# Nanobody replacements at the surface of a nucleotidyl transferase domain

A protein surface that mixes carboxylates with aromatic and aliphatic side chains poses an awkward chemical problem. A binder has to cover the oily groups while leaving the charged ones either in water or beside a suitable partner. The site considered here, on a polymerase nucleotidyl transferase domain-containing protein from the Microgenomates group, presented that mixture to a 115-residue nanobody. All structures and binding outcomes below were predicted computationally, and none was measured in an experiment.

Target sequence: MDKTKIKKNLKIYVDRLKKTVDPEKIILFGSFASNKATKWSDIDILVVSDFKNIPEKKRDYILYDLSSGLIKNNDYQPYAITPEEYSGAKSWTIISEIKKDGVVLYSKN

Starting nanobody: QLQLVESGGGLVQAGGSMRLSCAASRNIDRYDVGWHRQAPGKQRELVAKIHILGTYYADSVKGRFTISRDNTKNTVYLQMNSLKVEDTAVYYCAAYTLSGSDSYWGQGTQVTVSS

Predicted starting complex, target first:
């Protein structure tokens, strides 16, 4: 697995996200964040944004579409969440684990 | 709107095995999915849960039950081995939004373990 190429493409993806959905945070989680990724592992990314003027049904699709041209062996799996949902997430949810073990790729503050 | 349909329940002898299925009406990648059970006169309890970061099992079923997911079929499975009479319950599939603010539940499937 060529981590240098994945890091380069991930920087491009982060820049596209910033321009399109003005996120509060972008967090890498899952196998890539824990260094357990294989050749076929998905790149799991949590995108915290208000998603202004973007209907809830379309958010995940728009985030995925921004990965166009960056996919080699590892597909992107973006997850949309609002800042309110992120901050108010119940302690037993995946968000609690992401807050603990996720790798912050971008934070507005 | 997410709909969940459980199947695979029924009658089984103690020591036997059974596999439950939870079919979702659409993609469930972004949900935490769990199996709960409720025996007559008892509170509903979480048995097993799966999300992208891992799995959880109640102590009473560890080593005997396995939760798994097939995203190509939008389906979550509960493999139940070494079944005991005390595993007798209605089993419910539930899916939770990432924040846990909303949940969706199936109708339940009866599992009866006879001695």
């Amino acid at each position: 697995m060529d981590k240098t190429k994945i890091k380069k493409n991930l920087k491009i993806y982060v820049d596209r996200l910033k321009k399109t959905v003005d996120p509060e945070k972008i967090i890498l989680f899952g196998s890539f964040a824990s260094n357990k990724a294989t050749k076929w592992s998905d790149i799991d990314i949590l995108v915290v944004s208000d998603f202004k003027n973007i209907p809830e049904k379309k958010r995940d699709y728009i985030l995925y579409d921004l990965s166009s041209g960056l996919i080699k062996n590892n597909d992107y799996q973006p997850y949309a969440i609002t800042p309110e949902e992120y901050s108010g997430a119940k302690s037993w949810t995946i968000i609690s684990e992401i807050k603990k073990d996720g790798v912050v790729l971008y934070s507005k503050n | 709107q997410l709909q969940l349909v459980e199947s695979g329940g029924g009658l089984v002898q103690a020591g036997g095995s059974m596999r439950l299925s939870c079919a979702a009406s659409r993609n469930i990648d972004r949900y935490d999915v769990g199996w709960h059970r409720q025996a007559p006169g008892k509170q509903r309890e979480l048995v097993a849960k799966i999300h992208i970061l891992g799995t959880y099992y109640a102590d009473s079923v560890k080593g005997r039950f396995t939760i798994s997911r097939d995203n190509t079929k939008n389906t979550v499975y509960l493999q139940m081995n070494s079944l005991k009479v005390e595993d007798t319950a209605v089993y419910y599939c539930a899916a939770y939004t990432l924040s846990g603010s909303d949940s969706y539940w199936g109708q339940g499937t009866q599992v009866t373990v006879s001695s």

Residues are numbered sequentially along each chain, not by an antibody scheme. In the starting model, R30 in the binder's CDR1 loop formed a salt bridge with target D60. In CDR2, I52 and L53 lay against target F29 and I94, while in CDR3, L98 met target Y79 and I95 and S99 sat beside target E85 and A89. Each mutant was made from the best design so far, called the template, and compared with it.

Mutant 1. L98K, in CDR3, was predicted to impair binding. The leucine had rested against target Y79 and I95, with its backbone hydrogen-bonded to target T93. With lysine there, the complex could not be modelled reliably, so the new contacts were unknown. A charged amine was probably a poor match for those nonpolar neighbours, and the starting design remained the template.

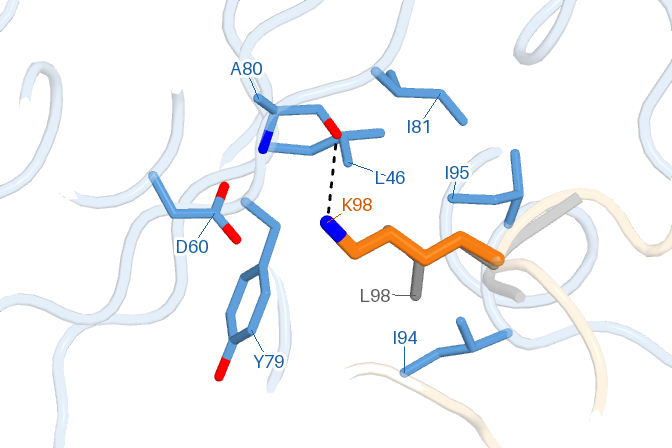
L98K near target Y79, I81, I94 and I95, with the old side chain in gray, the new one in orange and target residues in blue. In every panel, a dashed line is a polar contact in that particular model; the text counts only contacts that most of the models share.

Mutant 2. The CDR1 replacement D29R was predicted to improve binding. Aspartate had only grazed target Q77 and Y79. Arginine formed salt bridges with target D42 and D44, lay along Q77 and hydrogen-bonded to Y79, although binder L98 lost its own contact with Y79. Exchanging a short negative side chain for a long positive one plausibly suited the pair of carboxylates. R29 was carried forward.

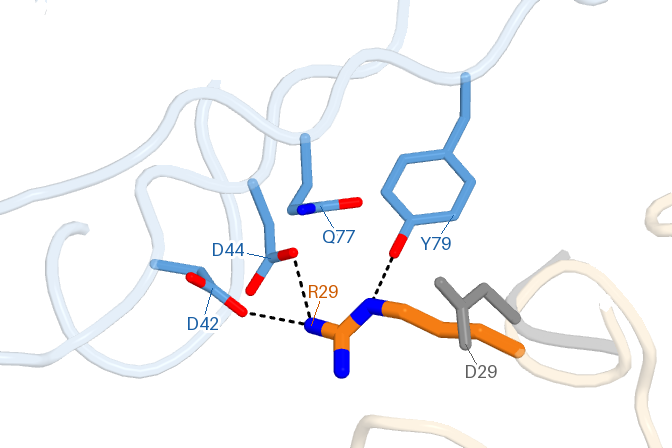
D29R with target D42, D44, Q77 and Y79.

Mutant 3. Together, I52L and L53W were predicted to impair binding severely. Both original CDR2 residues had touched target F29 and I94, with I52 also reaching Y79 and L53 reaching E97. No dependable pose emerged for the mutant. Both replacements were hydrophobic, which suggested a problem of shape or bulk, but neither could be blamed individually.

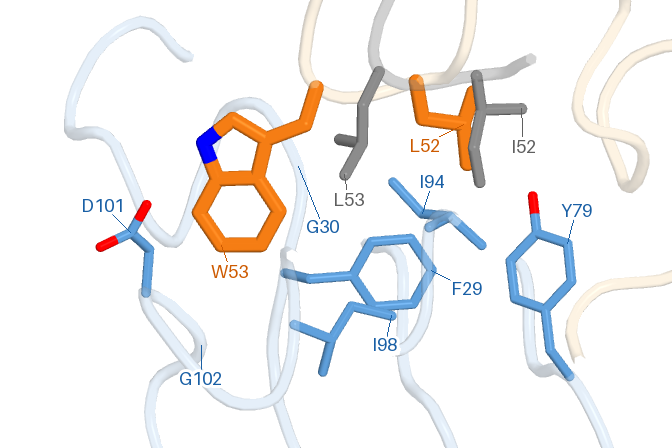
I52L and L53W amid target residues including F29, Y79, I94 and I98.

Mutant 4. Predicted binding improved with L98M. In the template, leucine had contacted target I95 and made a backbone hydrogen bond to T93. Methionine kept both and also reached target Y79, I81 and I94, while binder R29 settled against Y79. Its longer, unbranched and flexible side chain seemed better able to follow this hydrophobic surface. M98 joined R29 in the template.

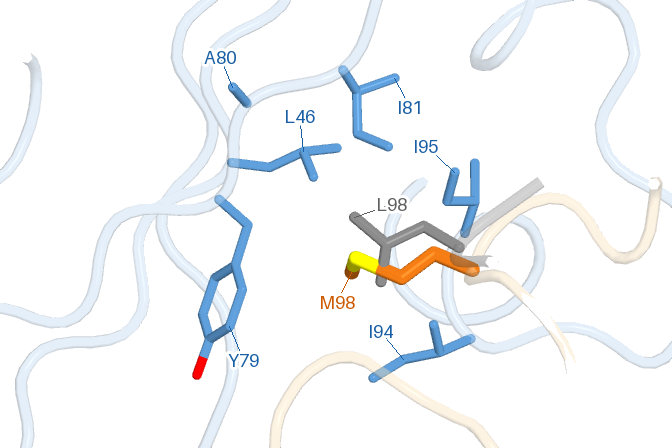
L98M with target Y79, I81, I94 and I95.

Mutant 5. I52P was predicted to impair binding. Isoleucine had spanned target F29, Y79 and I94, whereas proline retained Y79 and I94 but no longer met F29. Because the proline ring folds back onto the backbone, it probably lacked the reach to cover the whole patch, and it may also have constrained CDR2.

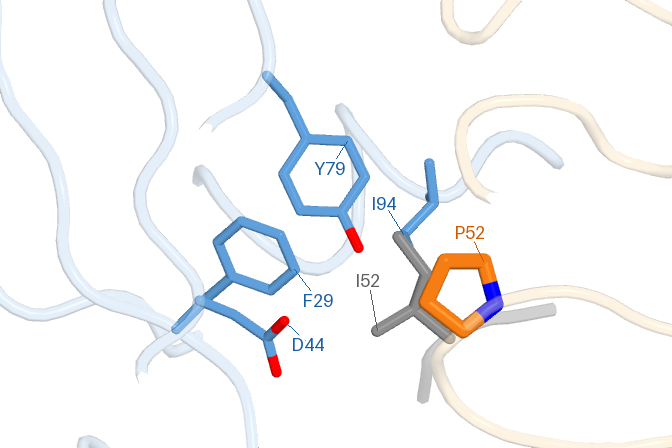
I52P beside target F29, D44, Y79 and I94.

Mutant 6. Combining M98T with G100Y impaired predicted binding. Of methionine's contacts, threonine kept only target I95. Tyrosine lay against target W92 and T93, which glycine had merely brushed. Contacts shifted in the other loops too, with binder R29 and I52 both losing their packing against target Y79. The thinner coverage at position 98 was a plausible cost, though the two replacements were not separated.

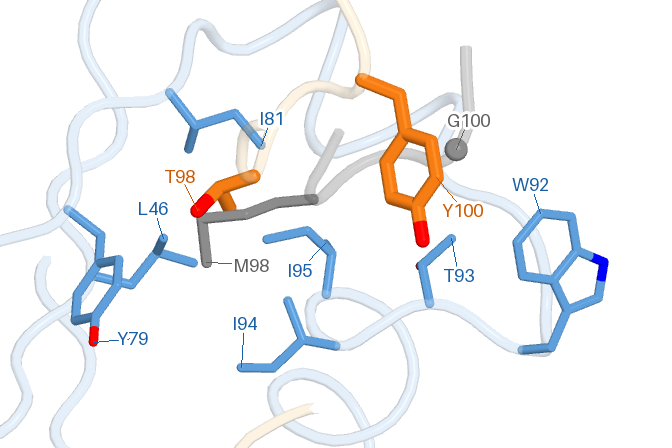
M98T and G100Y with target Y79, I81, W92, T93, I94 and I95.

Mutant 7. G100N was predicted to impair binding greatly. Glycine had sat at the margin of target K90, W92 and T93, and asparagine only skimmed T93. Farther away, binder R29 and I52 stopped packing against target Y79, and binder R30 traded its hydrogen bond to the backbone of target A80 for bonds to Q77 and the P78 backbone. A side chain here may have altered CDR3 enough to shift the whole binder.

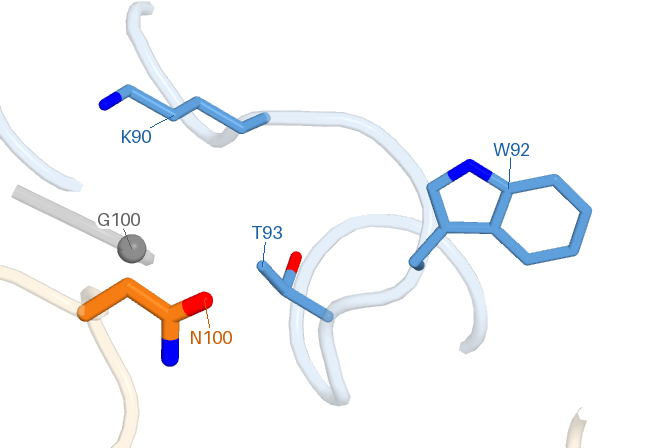
G100N near target K90, W92 and T93.

Mutant 8. For S99K, the prediction was a large impairment of binding. Serine had nestled against target E85 and A89, with a hydrogen bond between its backbone and that of K90. Lysine made salt bridges to target E56 and E85 but gave up A89 and the K90 bond, and binder M98 lost target I81. The new charge pairs apparently could not compensate for a less snugly seated loop.

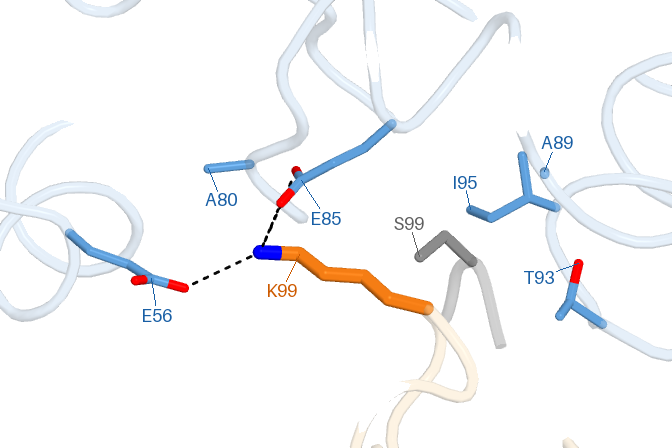
S99K with target E56, E85, A89, T93 and I95.

Mutant 9. M98D was predicted to impair binding sharply. Methionine had covered target Y79, I81, I94 and I95, while the aspartate mutant could not be placed on the target with any confidence. Stripping water from a carboxylate in such oily surroundings is costly. Taken with the earlier lysine, this suggested that position 98 tolerated neither sign of charge.

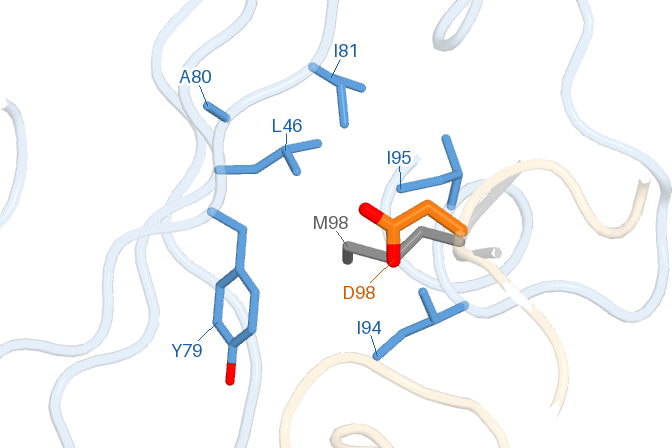
M98D among target L46, Y79, I81, I94 and I95.

Mutant 10. With G100V, modelled binding was heavily impaired. Valine found no lasting contact where glycine had made faint ones. As with asparagine, binder R29 and I52 lost their packing on target Y79, and binder R30 switched from the backbone of target A80 to that of P78. The same shifts had accompanied tyrosine, hinting that the template's pose relied on the small size or backbone freedom of glycine.

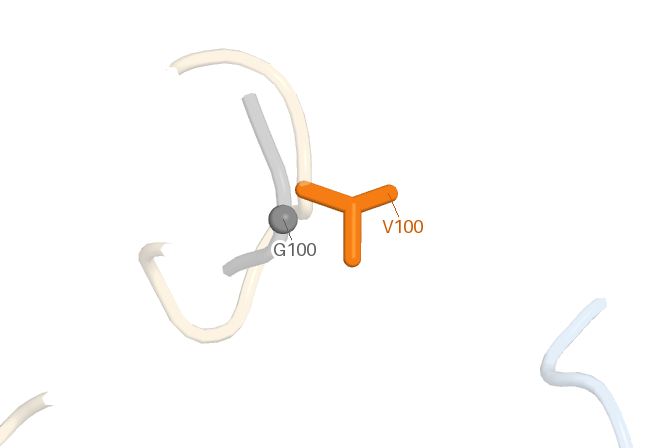
G100V, with the old binder laid onto the new pose and no target residue close enough to draw.

Mutant 11. R29P was expected to impair binding. The template's arginine had paired with target D42 and leaned on Q77 and Y79, but proline held no stable contact with the target. It offered neither the charge nor the length to engage that acidic region, which likely accounted for the loss.

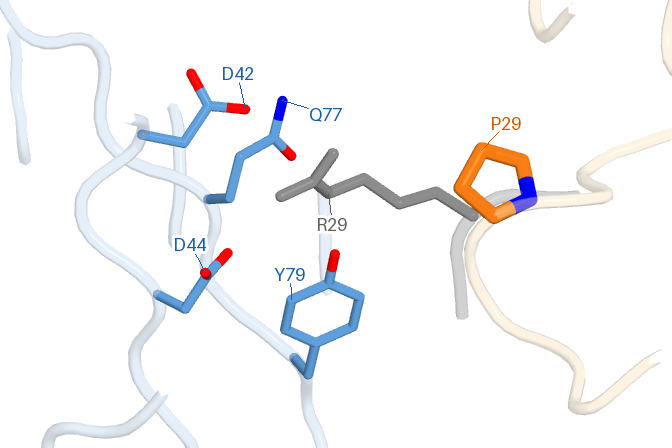
R29P alongside target D42, D44, Q77 and Y79.

Mutant 12. S99T was predicted to impair binding by a wide margin. Threonine preserved serine's contacts with target E85 and A89 and the backbone bond to K90. The only contact lost was between neighbouring binder M98 and target I81. The extra methyl group may have crowded the loop, but the contacts did not explain so large an effect.

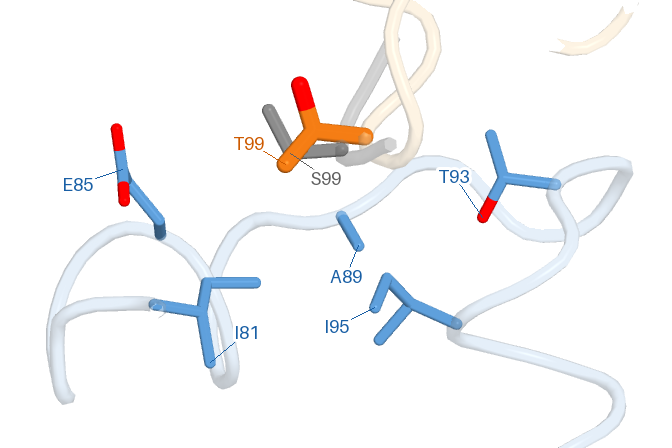
S99T with target I81, E85, A89, T93 and I95.

Mutant 13. In CDR2, K49G impaired predicted binding. Lysine had made only glancing contact with target W92, and glycine made none that persisted. Binder M98 again lost target I81. Since so little direct contact was at stake, the cost may have been indirect, with glycine loosening the structure that supported the binding loops.

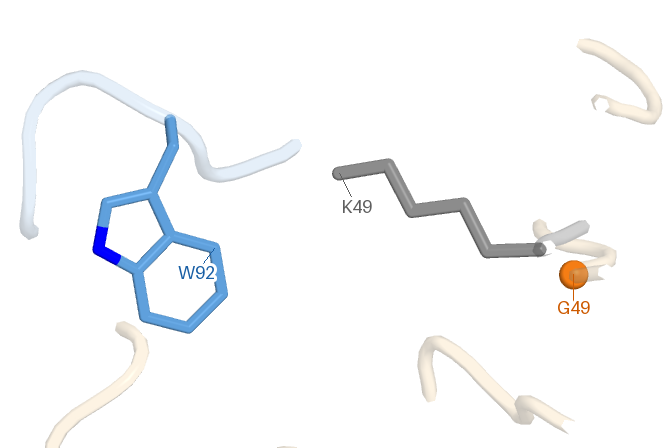
K49G near target W92.

Mutant 14. The pair I52P and M98L was predicted to impair binding strongly. Proline again let go of target F29, leucine kept methionine's contacts except target I81, and binder R30 came away from target Y79. Each residue had already fared worse than its template counterpart in a single comparison, so the result was consistent with two packing defects adding up.

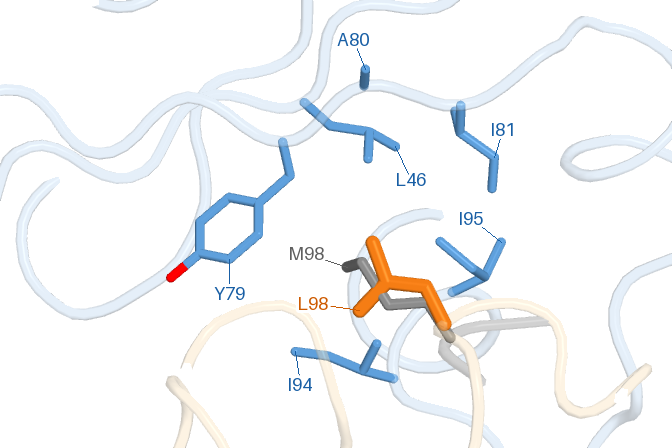
M98L with target Y79, I81, I94 and I95.

Mutant 15. Y96S left predicted binding essentially unchanged. Tyrosine at this CDR3 position had rested against target W92, and the much smaller serine still did so. The aromatic ring therefore seemed to offer little net benefit. The template stayed as it was, with Y96.

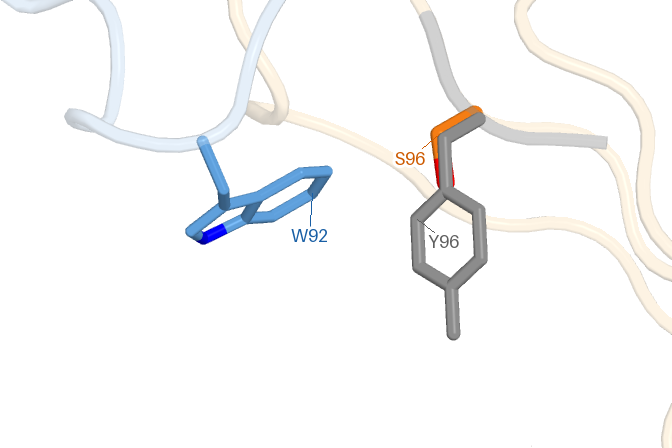
Y96S beside target W92.

Mutant 16. Y96M and S99N together were predicted to improve binding. M96 left target W92 and only brushed T93. N99 kept serine's contacts, added a hydrogen bond to the backbone of target E85 and reached I95. Between them, binder M98 lost target I81 and its bond to T93, but formed main-chain hydrogen bonds with the backbone of I94 and I95. CDR3 appeared to have found a better seat, though neither replacement could claim the gain alone. Both entered the template.

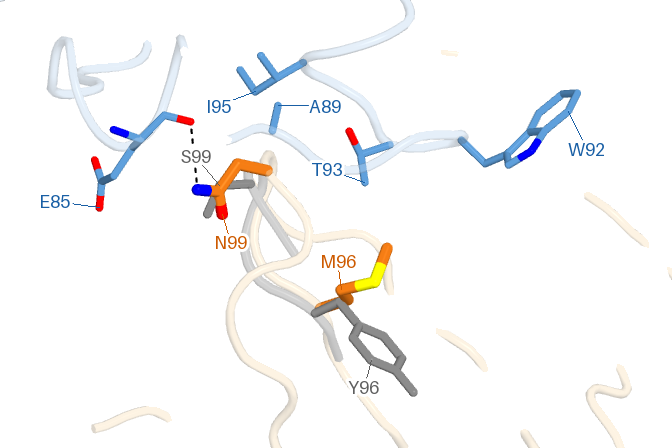
Y96M and S99N with target E85, A89, W92, T93 and I95.

Mutant 17. H51N combined with M96Y was predicted to impair binding. In CDR2, asparagine touched target I94 just as histidine had, while the restored tyrosine returned to target W92. Binder M98 regained its backbone bond to target T93, and a salt bridge between binder R26 and target E56 disappeared. This mutant alone could not show which replacement was responsible.

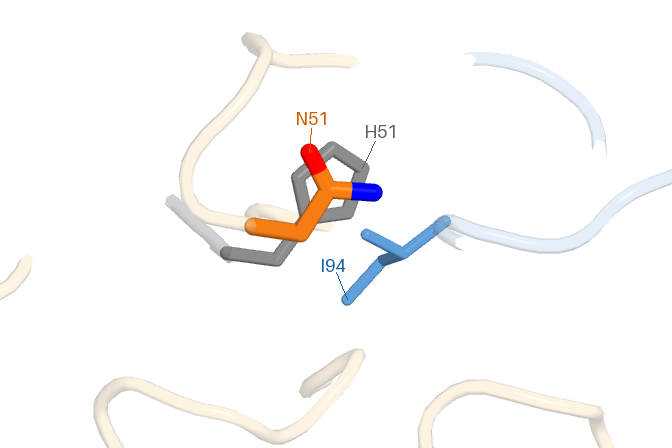
H51N next to target I94.

Mutant 18. On its own, M96Y impaired predicted binding. Tyrosine lay against target W92, a fuller contact than methionine's light touch on T93, yet binder M98 lost its main-chain bonds to target I94 and I95. Methionine thus mattered when N99 was present, perhaps because it let the loop lie closer to the target's backbone.

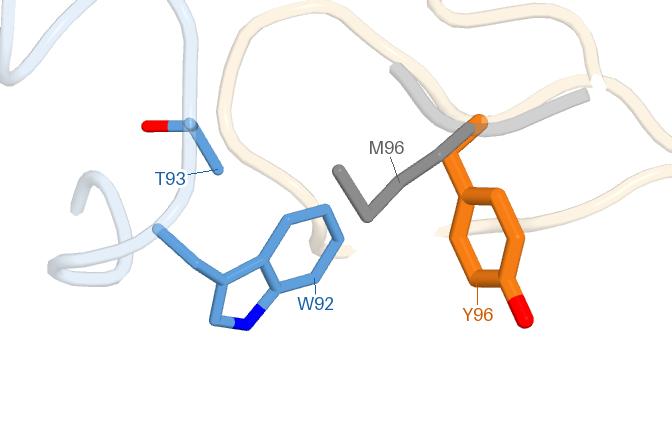
M96Y with target W92 and T93.

Mutant 19. H51N alone made no appreciable difference to predicted binding. Either side chain contacted target I94, and the salt bridge from binder R26 to target E56 was lost without evident cost. That pointed to M96Y as the likelier cause of the impairment in mutant 17. The template kept H51.

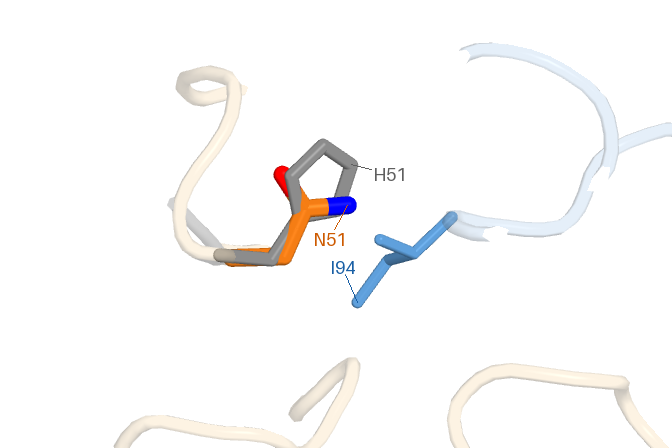
H51N and target I94.

The best design overall was mutant 16, which carried D29R, Y96M, L98M and S99N. Its interface was modelled with confidence, and it was predicted to bind far better than the starting nanobody.

Final sequence: QLQLVESGGGLVQAGGSMRLSCAASRNIRRYDVGWHRQAPGKQRELVAKIHILGTYYADSVKGRFTISRDNTKNTVYLQMNSLKVEDTAVYYCAAMTMNGSDSYWGQGTQVTVSS

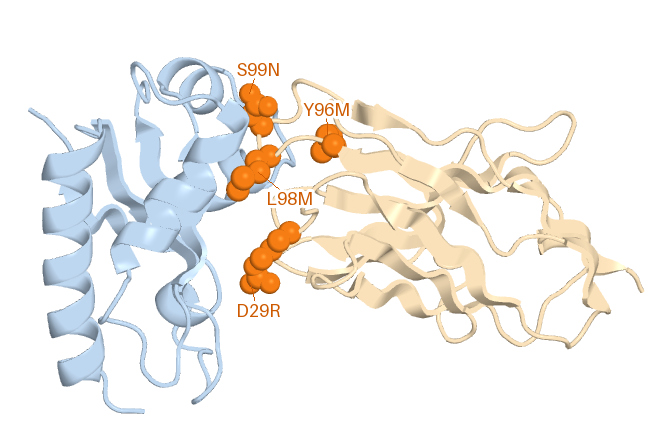
The whole final complex, with the target in pale blue, the binder in pale orange and side chains that differ from the start as orange spheres.

For this target, the predictions favored positive charge in CDR1, facing the acidic residues. Binder R29 paired with target D42 and D44, binder R30 paired with target D60, and both lay against target Y79. The hydrophobic patch called for nonpolar side chains of the appropriate shape: binder I52 and L53 over target F29 and I94, and a flexible methionine at position 98 over target Y79, I94 and I95.

In the rest of CDR3, the predictions favored residues that allowed the two backbones to hydrogen-bond, namely methionine at 96 together with asparagine at 99, and glycine at 100. Position 51 accepted either histidine or asparagine. The choices to avoid were a charge at 98, proline at 29 or 52, glycine at 49, lysine or threonine at 99, asparagine or valine at 100, and leucine at 52 combined with tryptophan at 53. Added salt bridges went with better predicted binding at position 29, but not at position 99, where they came at the expense of close packing and a backbone hydrogen bond.